Design review of a minibinder against a Paenibacillus larvae transcriptional regulator-like protein

The target is a transcriptional regulator-like protein from Paenibacillus larvae: MSQDYDHVKQPAKIKLSENTSKLVAQLLDTLRFMGSTFKNLQPDITLPQFQALVLIHRMGRCYVSDIANHLLITLATSTRLLDSLEQKGYIKRDRNHSGDRRYVMIYMTQQGQDMFEKLVEDHLQMMDKWFTKAFTTGEKETFILLFRKLLDARNSAVI

The starting binder has 65 residues: MDLFEFLLSLVRFISSGKARFEVEKFDGNFYVDIYFPDDDSPRAERIFREFERFFRALERLVERQ

Backbone model:
């Protein structure tokens, strides 16, 4: 019987050059490793909650909709994950900022900032062990430069 | 969205199982296959376009030699 094929979803495919596909494969392996490492270092919050805190830290203050848009999740999911962070004391909502509930401003508390900085420090220490095994200091600096160039190529027209 | 935000999103999607990525060679060509096992919504298409934009930008960088 072939009923199981009726539930098999075909992948969305992106054709790439051989060299690019090899780089993407290496990148994906690295990201899988980083994801597994996060679970070992922070049992208190989820990876989506950490990503929300990264955004709040970078923006200083933001709306629930900013979280939903940047994380590519629904507004309802964003609200639920932020409710959890607020219950833990890591963020606060400014209820009187706009009068519209959709536009409530969110910012990190001092407790949230302290926890976030500790979490980032712990991850950097783990990453340092890995990078020291793999790279010299100069190679690390070159790696950062190349990733900046990648971002610029994504966001701008090349002359 | 900057590179760091995008990479964190990629890690999150992989870790949650909401998207799975495979690199394959087929009929002399190379592909990144993206599976969204439980999501056929317009949100899945938007997520696909963000990943496609990133992988195309990466290809432009790699192939500018």
């Amino acid at each position: 019987m072939s009923q199981d094929y009726d539930h098999v979803k075909q992948p969305a495919k992106i054709k790439l050059s051989e060299n690019t596909s090899k780089l993407v494969a290496q990148l994906l392996d690295t990201l899988r490793f980083m994801g597994s490492t996060f679970k070992n270092l922070q049992p208190d919050i989820t990876l989506p909650q950490f990503q929300a805190l990264v955004l709040i830290h970078r923006m200083g203050r933001c709306y629930v909709s900013d979280i939903a848009n940047h994380l590519l999740i629904t507004l309802a999911t964003s609200t639920r994950l932020l409710d959890s962070l607020e219950q833990k004391g890591y963020i606060k909502r400014d209820r009187n900022h706009s009068g519209d509930r959709r536009y409530v401003m969110i910012y990190m508390t001092q407790q949230g900032q302290d926890m976030f900085e500790k979490l980032v420090e712990d991850h950097l220490q783990m990453m340092d062990k890995w990078f020291t095994k793999a790279f010299t200091t100069g190679e690390k600096e070159t790696f950062i430069l190349l990733f900046r160039k990648l971002l610029d190529a994504r966001n701008s027209a090349v002359i | 969205m900057d590179l760091f935000e995008f990479l964190l999103s990629l890690v999150r999607f992989i870790s949650s199982g909401k998207a799975r990525f495979e690199v394959e060679k087929f009929d002399g060509n190379f592909y990144v296959d993206i599976y969204f096992p439980d999501d056929d919504s317009p949100r899945a298409e938007r997520i696909f376009r963000e990943f496609e934009r990133f992988f195309r930008a990466l290809e432009r960088l790699v192939e500018r030699q």

All structures and outcomes here come from computed predictions of the interface, and none from measurement.

The first variant, L8F/V32A, is predicted to weaken binding greatly relative to the starting design, which remains the reference. Binder Leu8, in the first helix, lies against target Gln51 and Val54, whereas phenylalanine meets target Leu31 and Gly35, and the binder shifts. On its second strand, Ala32 keeps the backbone hydrogen bond to target Ile14 but no longer reaches Val24. The bulky ring may be displacing the helix, though either change could contribute.

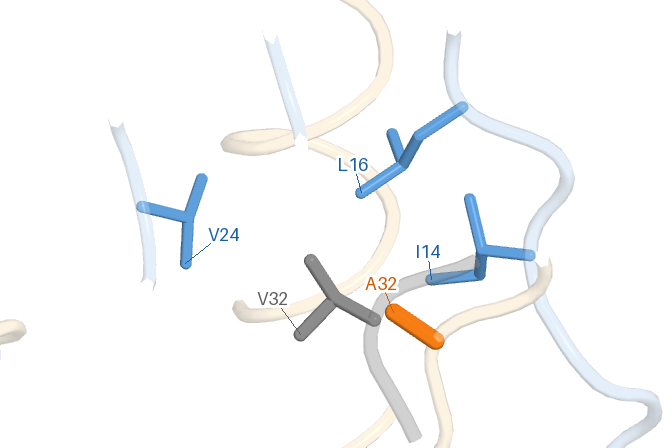
V32A beside target Ile14, Leu16 and Val24, with the old side chain gray, the new one orange and target residues blue. Each close-up shows one of several predicted models, with close polar atoms joined by dashes; only those that persist from model to model count as bonds in the text.

With F21Y/R46F/F54L, computed binding goes down sharply. In the reference, binder Phe21 and Phe54 rest on target Leu28 and Leu27 respectively, while binder Arg46 only grazes target Leu72. The variant cannot be placed reliably, so its contacts are unknown. Adding a hydroxyl to one ring and removing the other ring may suit these leucines poorly.

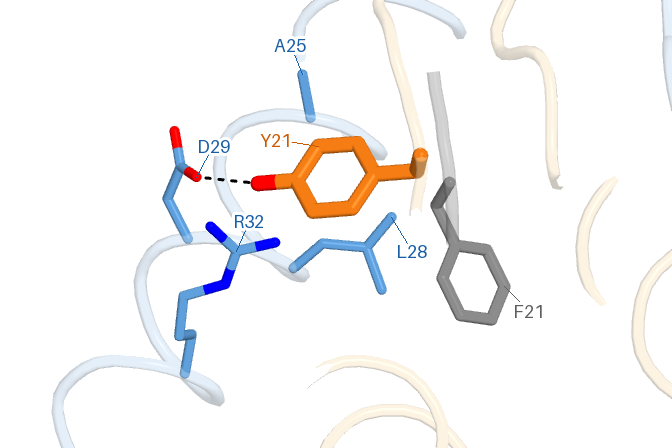
F21Y with target Ala25, Leu28, Asp29 and Arg32.

L10R/Y35L/F48M is predicted to weaken binding. Binder position 10 leaves target Leu31, and its arginine instead reaches the target's His70 backbone and Leu72. Binder Met48 keeps target Ala12 but loses Ile14, while binder Leu35 still covers target Pro11. The lost hydrophobic packing plausibly outweighs the new hydrogen bond.

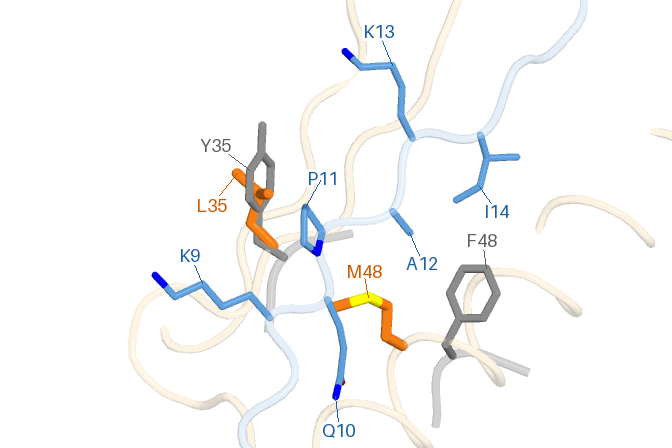
F48M and Y35L along the target stretch from Lys9 to Ile14.

L8Y/R12V/V23Y brings a large drop in computed binding. Binder Arg12 normally hydrogen-bonds to target Gln51 and the Leu71 backbone, which a valine side chain cannot do. The tyrosines add bulk where binder Leu8 meets target Val54 and binder Val23 meets target Ser21, Val24 and Ala25. No dependable structure emerges to separate these possible causes.

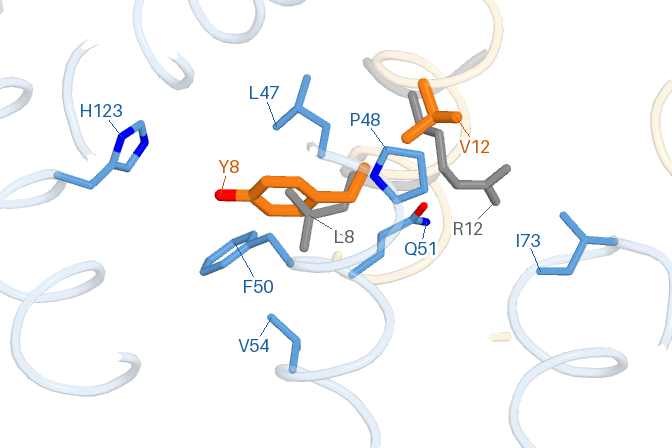
R12V and L8Y near target Leu47, Pro48, Gln51 and Val54.

L10M/V32A is predicted to strengthen binding and becomes the reference. Binder Met10 keeps the contact with target Leu31, which binder Ile14 now joins, and binder Val11 gains target Met34. Binder Ala32 gives up side-chain packing but retains its backbone bond to target Ile14. Flexible methionine may let the first helix settle more closely. Since V32A is tolerated here, L8F becomes the likelier cause of the earlier loss.

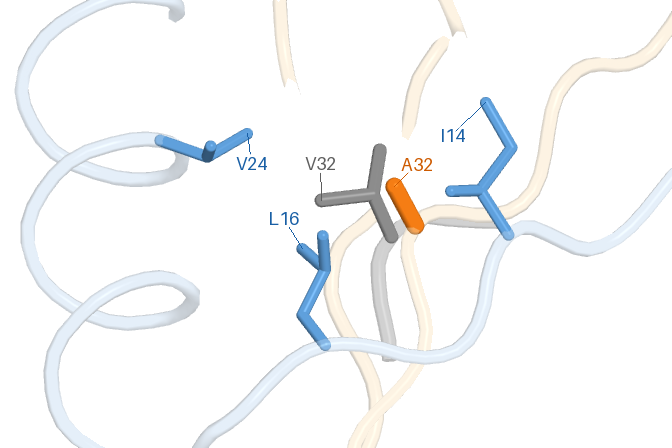
V32A with target Ile14, Leu16 and Val24.

Computed binding goes up with S9N/F30Y/D39P, and all three changes enter the reference. Binder Asn9 keeps serine's hydrogen bond to target Gln51 and, being longer, also bonds to the His70 backbone and touches Leu71. Binder Tyr30 preserves the ring's packing and adds a hydrogen bond to target Glu18. In a binder loop, Pro39 meets target Lys9, where aspartate had no lasting partner. Each adds a contact, so the credit cannot be assigned to one.

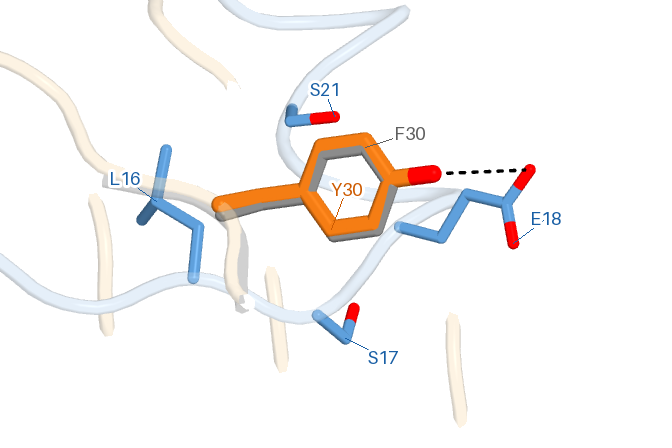
F30Y beside target Leu16, Ser17, Glu18 and Ser21.

For E5V/N9H/R43L, computed binding goes down. Binder Val5 loses glutamate's hydrogen bond and packing with target His70. Binder His9 reproduces the asparagine's contacts, and binder Leu43 lies on target Leu72 and Ile73 as arginine does. Position 5 shows the most visible loss, but histidine could also fit less well despite having the same partners.

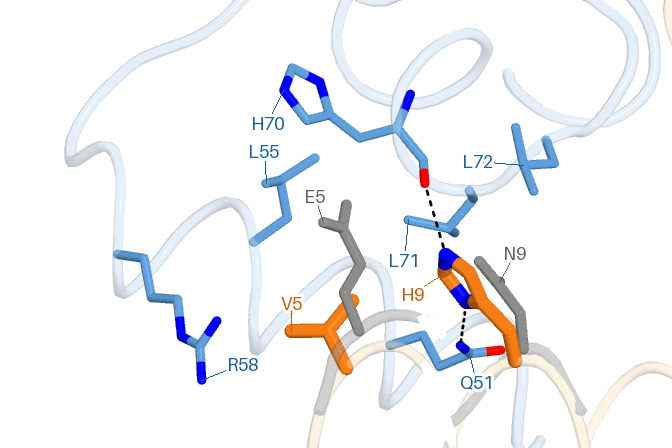
N9H and E5V near target Gln51, Arg58, His70 and Leu71.

Y31F/R43L/E52Q leaves predicted binding about the same, and the reference stands. Binder Phe31 still lies against target Lys13 and Lys15, binder Leu43 against target Leu72 and Ile73, and binder Gln52 against target Ile14. These contacts appear to depend more on carbon surface than on the hydroxyl or charges removed.

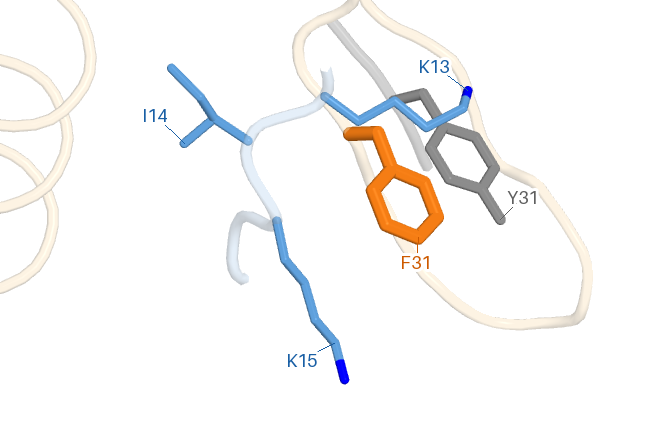
Y31F with target Lys13, Ile14 and Lys15.

E5D/L8I/E52D is predicted to weaken binding. Binder Asp5 trades target His70 for a salt bridge with Arg58, and binder Asp52 stays on target Ile14. Binder Ile8 still touches target Gln51 but loses both its backbone hydrogen bond there and its contact with Val54. Branching next to the backbone may fit this helical site less well than leucine's shape does.

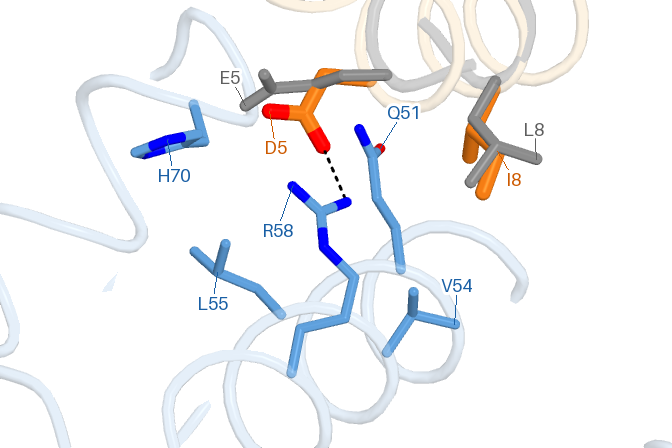
E5D and L8I near target Gln51, Val54, Arg58 and His70.

With V11M/E45K/E59D, computed binding goes up, making this variant the reference. Where binder Val11 touches only target Leu31, methionine extends to Met34, Gly35 and Leu47 as well. In the binder's second helix, Asp59 keeps the bond to the target Ser17 backbone and adds hydrogen bonds to Ser17 and Thr20, suggesting that the shorter acid is better placed. Binder Lys45 has no stable partner on the target. Elsewhere, binder Phe4 gains target Phe147, Leu150 and Leu151, which may also contribute.

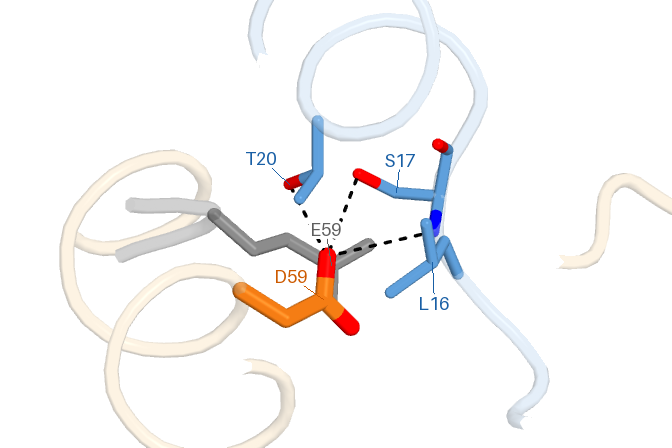
E59D beside target Leu16, Ser17 and Thr20.

F4Y/E22Y/Y30E lowers computed binding. Binder Tyr4 leaves the target patch of Phe147, Leu150 and Leu151, perhaps because a hydroxyl is costly to bury there. Binder Glu30 hydrogen-bonds to target Ser21 instead of Glu18, and puts a negative charge beside that acid. Binder position 22 only brushes target Leu28 in either form, making the other two changes likelier causes.

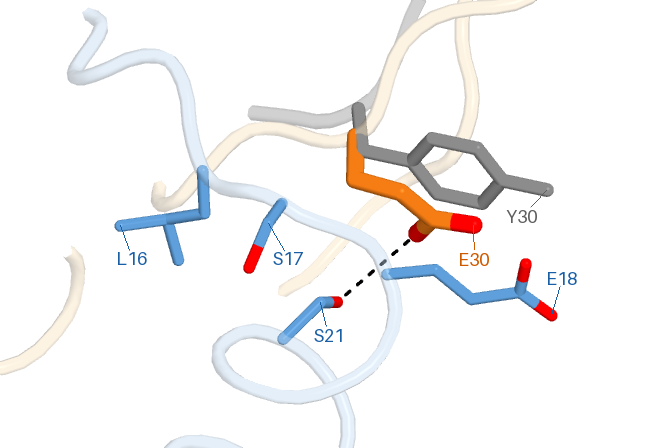
Y30E with target Leu16, Ser17, Glu18 and Ser21.

Predicted binding holds level with I14M/F26E, which is not carried forward. Binder Met14 adds target Leu28 to its contacts with Leu31 and Arg32, and binder Glu26 forms a new salt bridge with target Lys13. Binder Ile47 meanwhile loses target Leu72. The contacts do not clearly explain why the additions bring no gain.

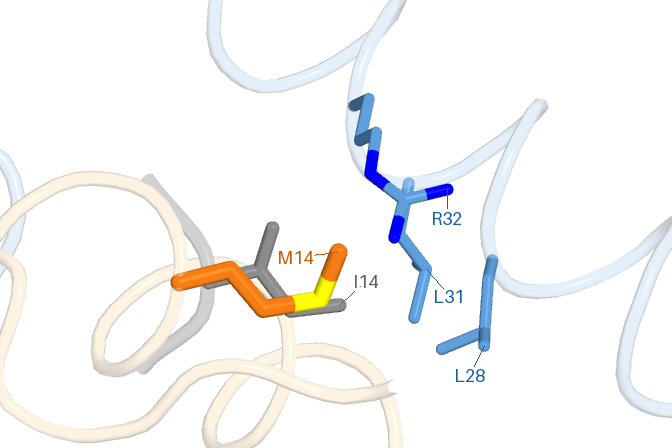
I14M near target Leu28, Leu31 and Arg32.

E5Q/V62I makes little difference to computed binding, so the reference is kept. Binder Gln5 gives up the salt bridge to target Arg58 and hydrogen bonds to His70 and Asn155, while binder Ile62 adds target Leu23 alongside Asn19. Either the effects cancel, or the polar network at position 5 is worth less than it appears.

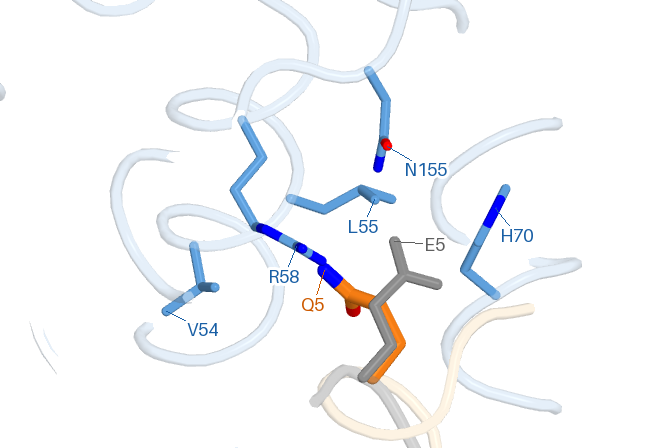
E5Q with target Arg58, His70 and Asn155.

D2E/I14L/Y35F is predicted to weaken binding. Locally little is lost: binder Glu2 keeps the salt bridge with target Arg58, binder Leu14 adds target Leu28, and binder Phe35 stays on target Pro11. However, binder Phe4 comes away from target Phe147, Leu150 and Leu151. Even conservative changes may reposition the first helix enough to cost that packing.

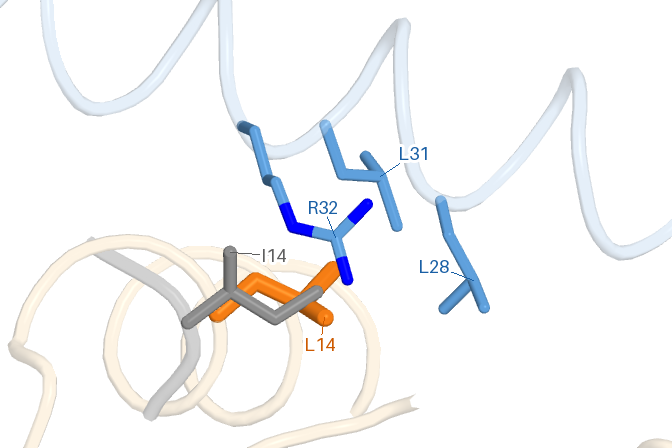
I14L beside target Leu28, Leu31 and Arg32.

Computed binding falls steeply with F21W/A32K. On the binder's first strand, Trp21 touches target Leu28 and Arg32 but loses the backbone hydrogen bond to Arg32. Binder Lys32 keeps its backbone pairing and moves from target Leu16 to Val24, bringing a charge into hydrophobic surroundings. Both the larger ring and that charge could disturb the fit, and binder Phe4 again loses its hydrophobic partners.

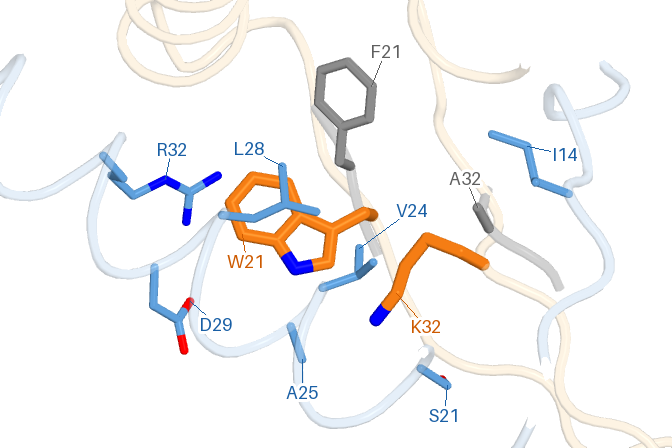
A32K and F21W near target Ile14, Val24, Leu28 and Arg32.

M11Q/F36M/F51T leaves computed binding essentially unchanged and is not adopted. Binder Gln11 retains target Met34 and Gly35 but loses Leu31 and Leu47, so reach may matter here as much as hydrophobicity. The binder's Phe36 and Phe51 have only marginal target contact to lose. Their replacements differ: Met36 has no persistent partner, while Thr51 settles on target Ile14, possibly offsetting other losses.

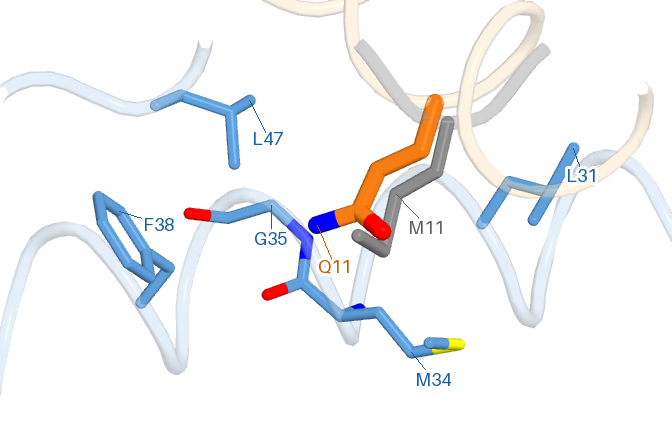
M11Q with target Leu31, Met34, Gly35 and Leu47.

A32I/F51V/D59V is predicted to weaken binding. Binder Val59 cannot make aspartate's hydrogen bonds to target Ser17 and Thr20. Binder Ile32 keeps its backbone bond but leans on target Ile14 instead of Leu16, and binder position 51 remains peripheral. The missing polar bonds are a plausible cause, although binder Phe4 also leaves its hydrophobic patch.

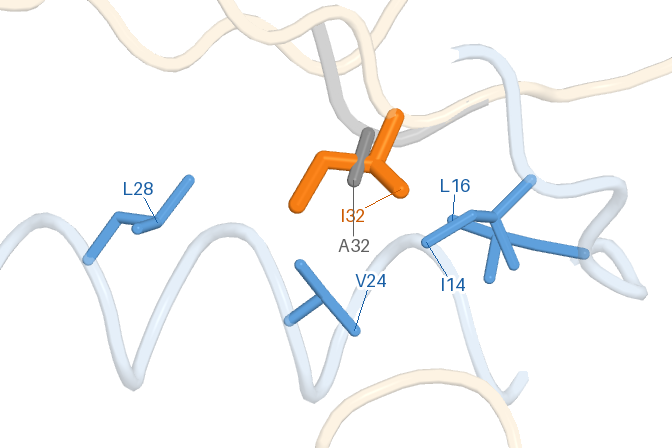
A32I beside target Ile14, Leu16, Val24 and Leu28.

With E24D/E63D, predicted binding stays about level and the reference is unchanged. Binder Asp24 preserves the salt bridge to target Lys13, while binder Asp63 loses the hydrogen bond to target Ser17. That bond seems dispensable, perhaps because binder Asp59 already engages the same serine.

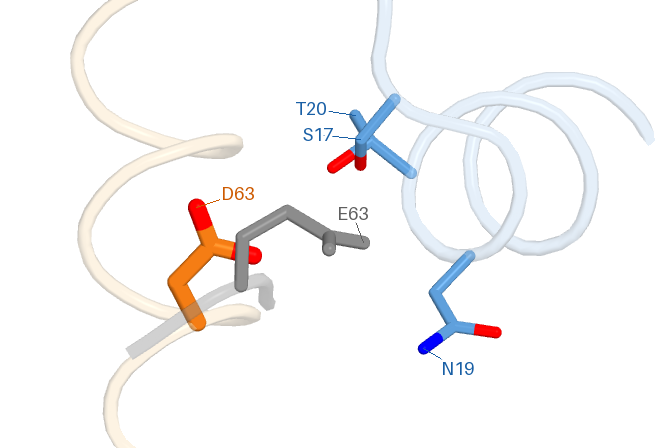
E63D near target Ser17, Asn19 and Thr20.

The best design carries S9N/L10M/V11M/F30Y/V32A/D39P/E45K/E59D and is predicted to bind far more strongly than the start: MDLFEFLLNMMRFISSGKARFEVEKFDGNYYADIYFPDPDSPRAKRIFREFERFFRALDRLVERQ

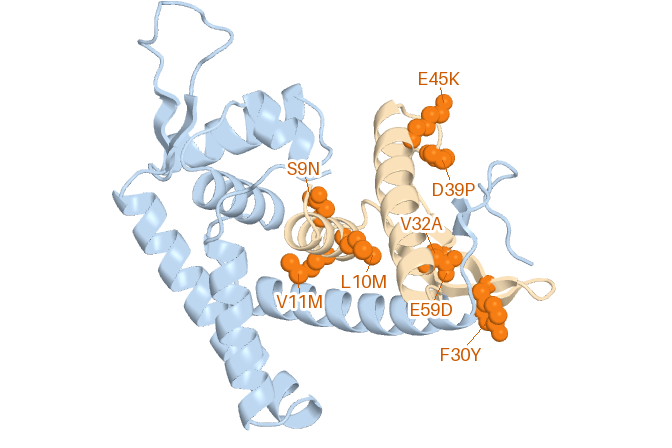
The whole final complex, with the target pale blue, the binder pale orange and side chains that differ from the start as orange spheres.

The predictions favor a binder whose second strand pairs through the backbone, at positions 30, 32 and 34, with target Leu16, Ile14 and Ala12. Tyrosine suits binder position 30, where it can bond to target Glu18, and small, uncharged alanine is accommodated at 32. Nearby, the preferred binder has Phe21 against target Leu28 and a short acid, Asp59, facing target Ser17 and Thr20.

Along the binder's first helix, they favor Phe4 on target Phe147, Leu150 and Leu151, leucine at position 8, and flexible methionines at 10 and 11 around target Leu31. Binder Asn9 and Arg12 supply hydrogen bonds to target Gln51 and the backbone of His70 and Leu71. Binder positions 24, 31, 43 and 63 appear more forgiving.

Computed binding is lower in variants that replace binder Leu8, enlarge Phe4 or Phe21, put a charge at 10, 30 or 32, or substitute valine for Arg12 or Asp59. Because every variant combines changes, these preferences are inferences about individual positions. Added contacts alone do not ensure a predicted gain, and even mild changes are best avoided when they draw binder Phe4 off its hydrophobic patch.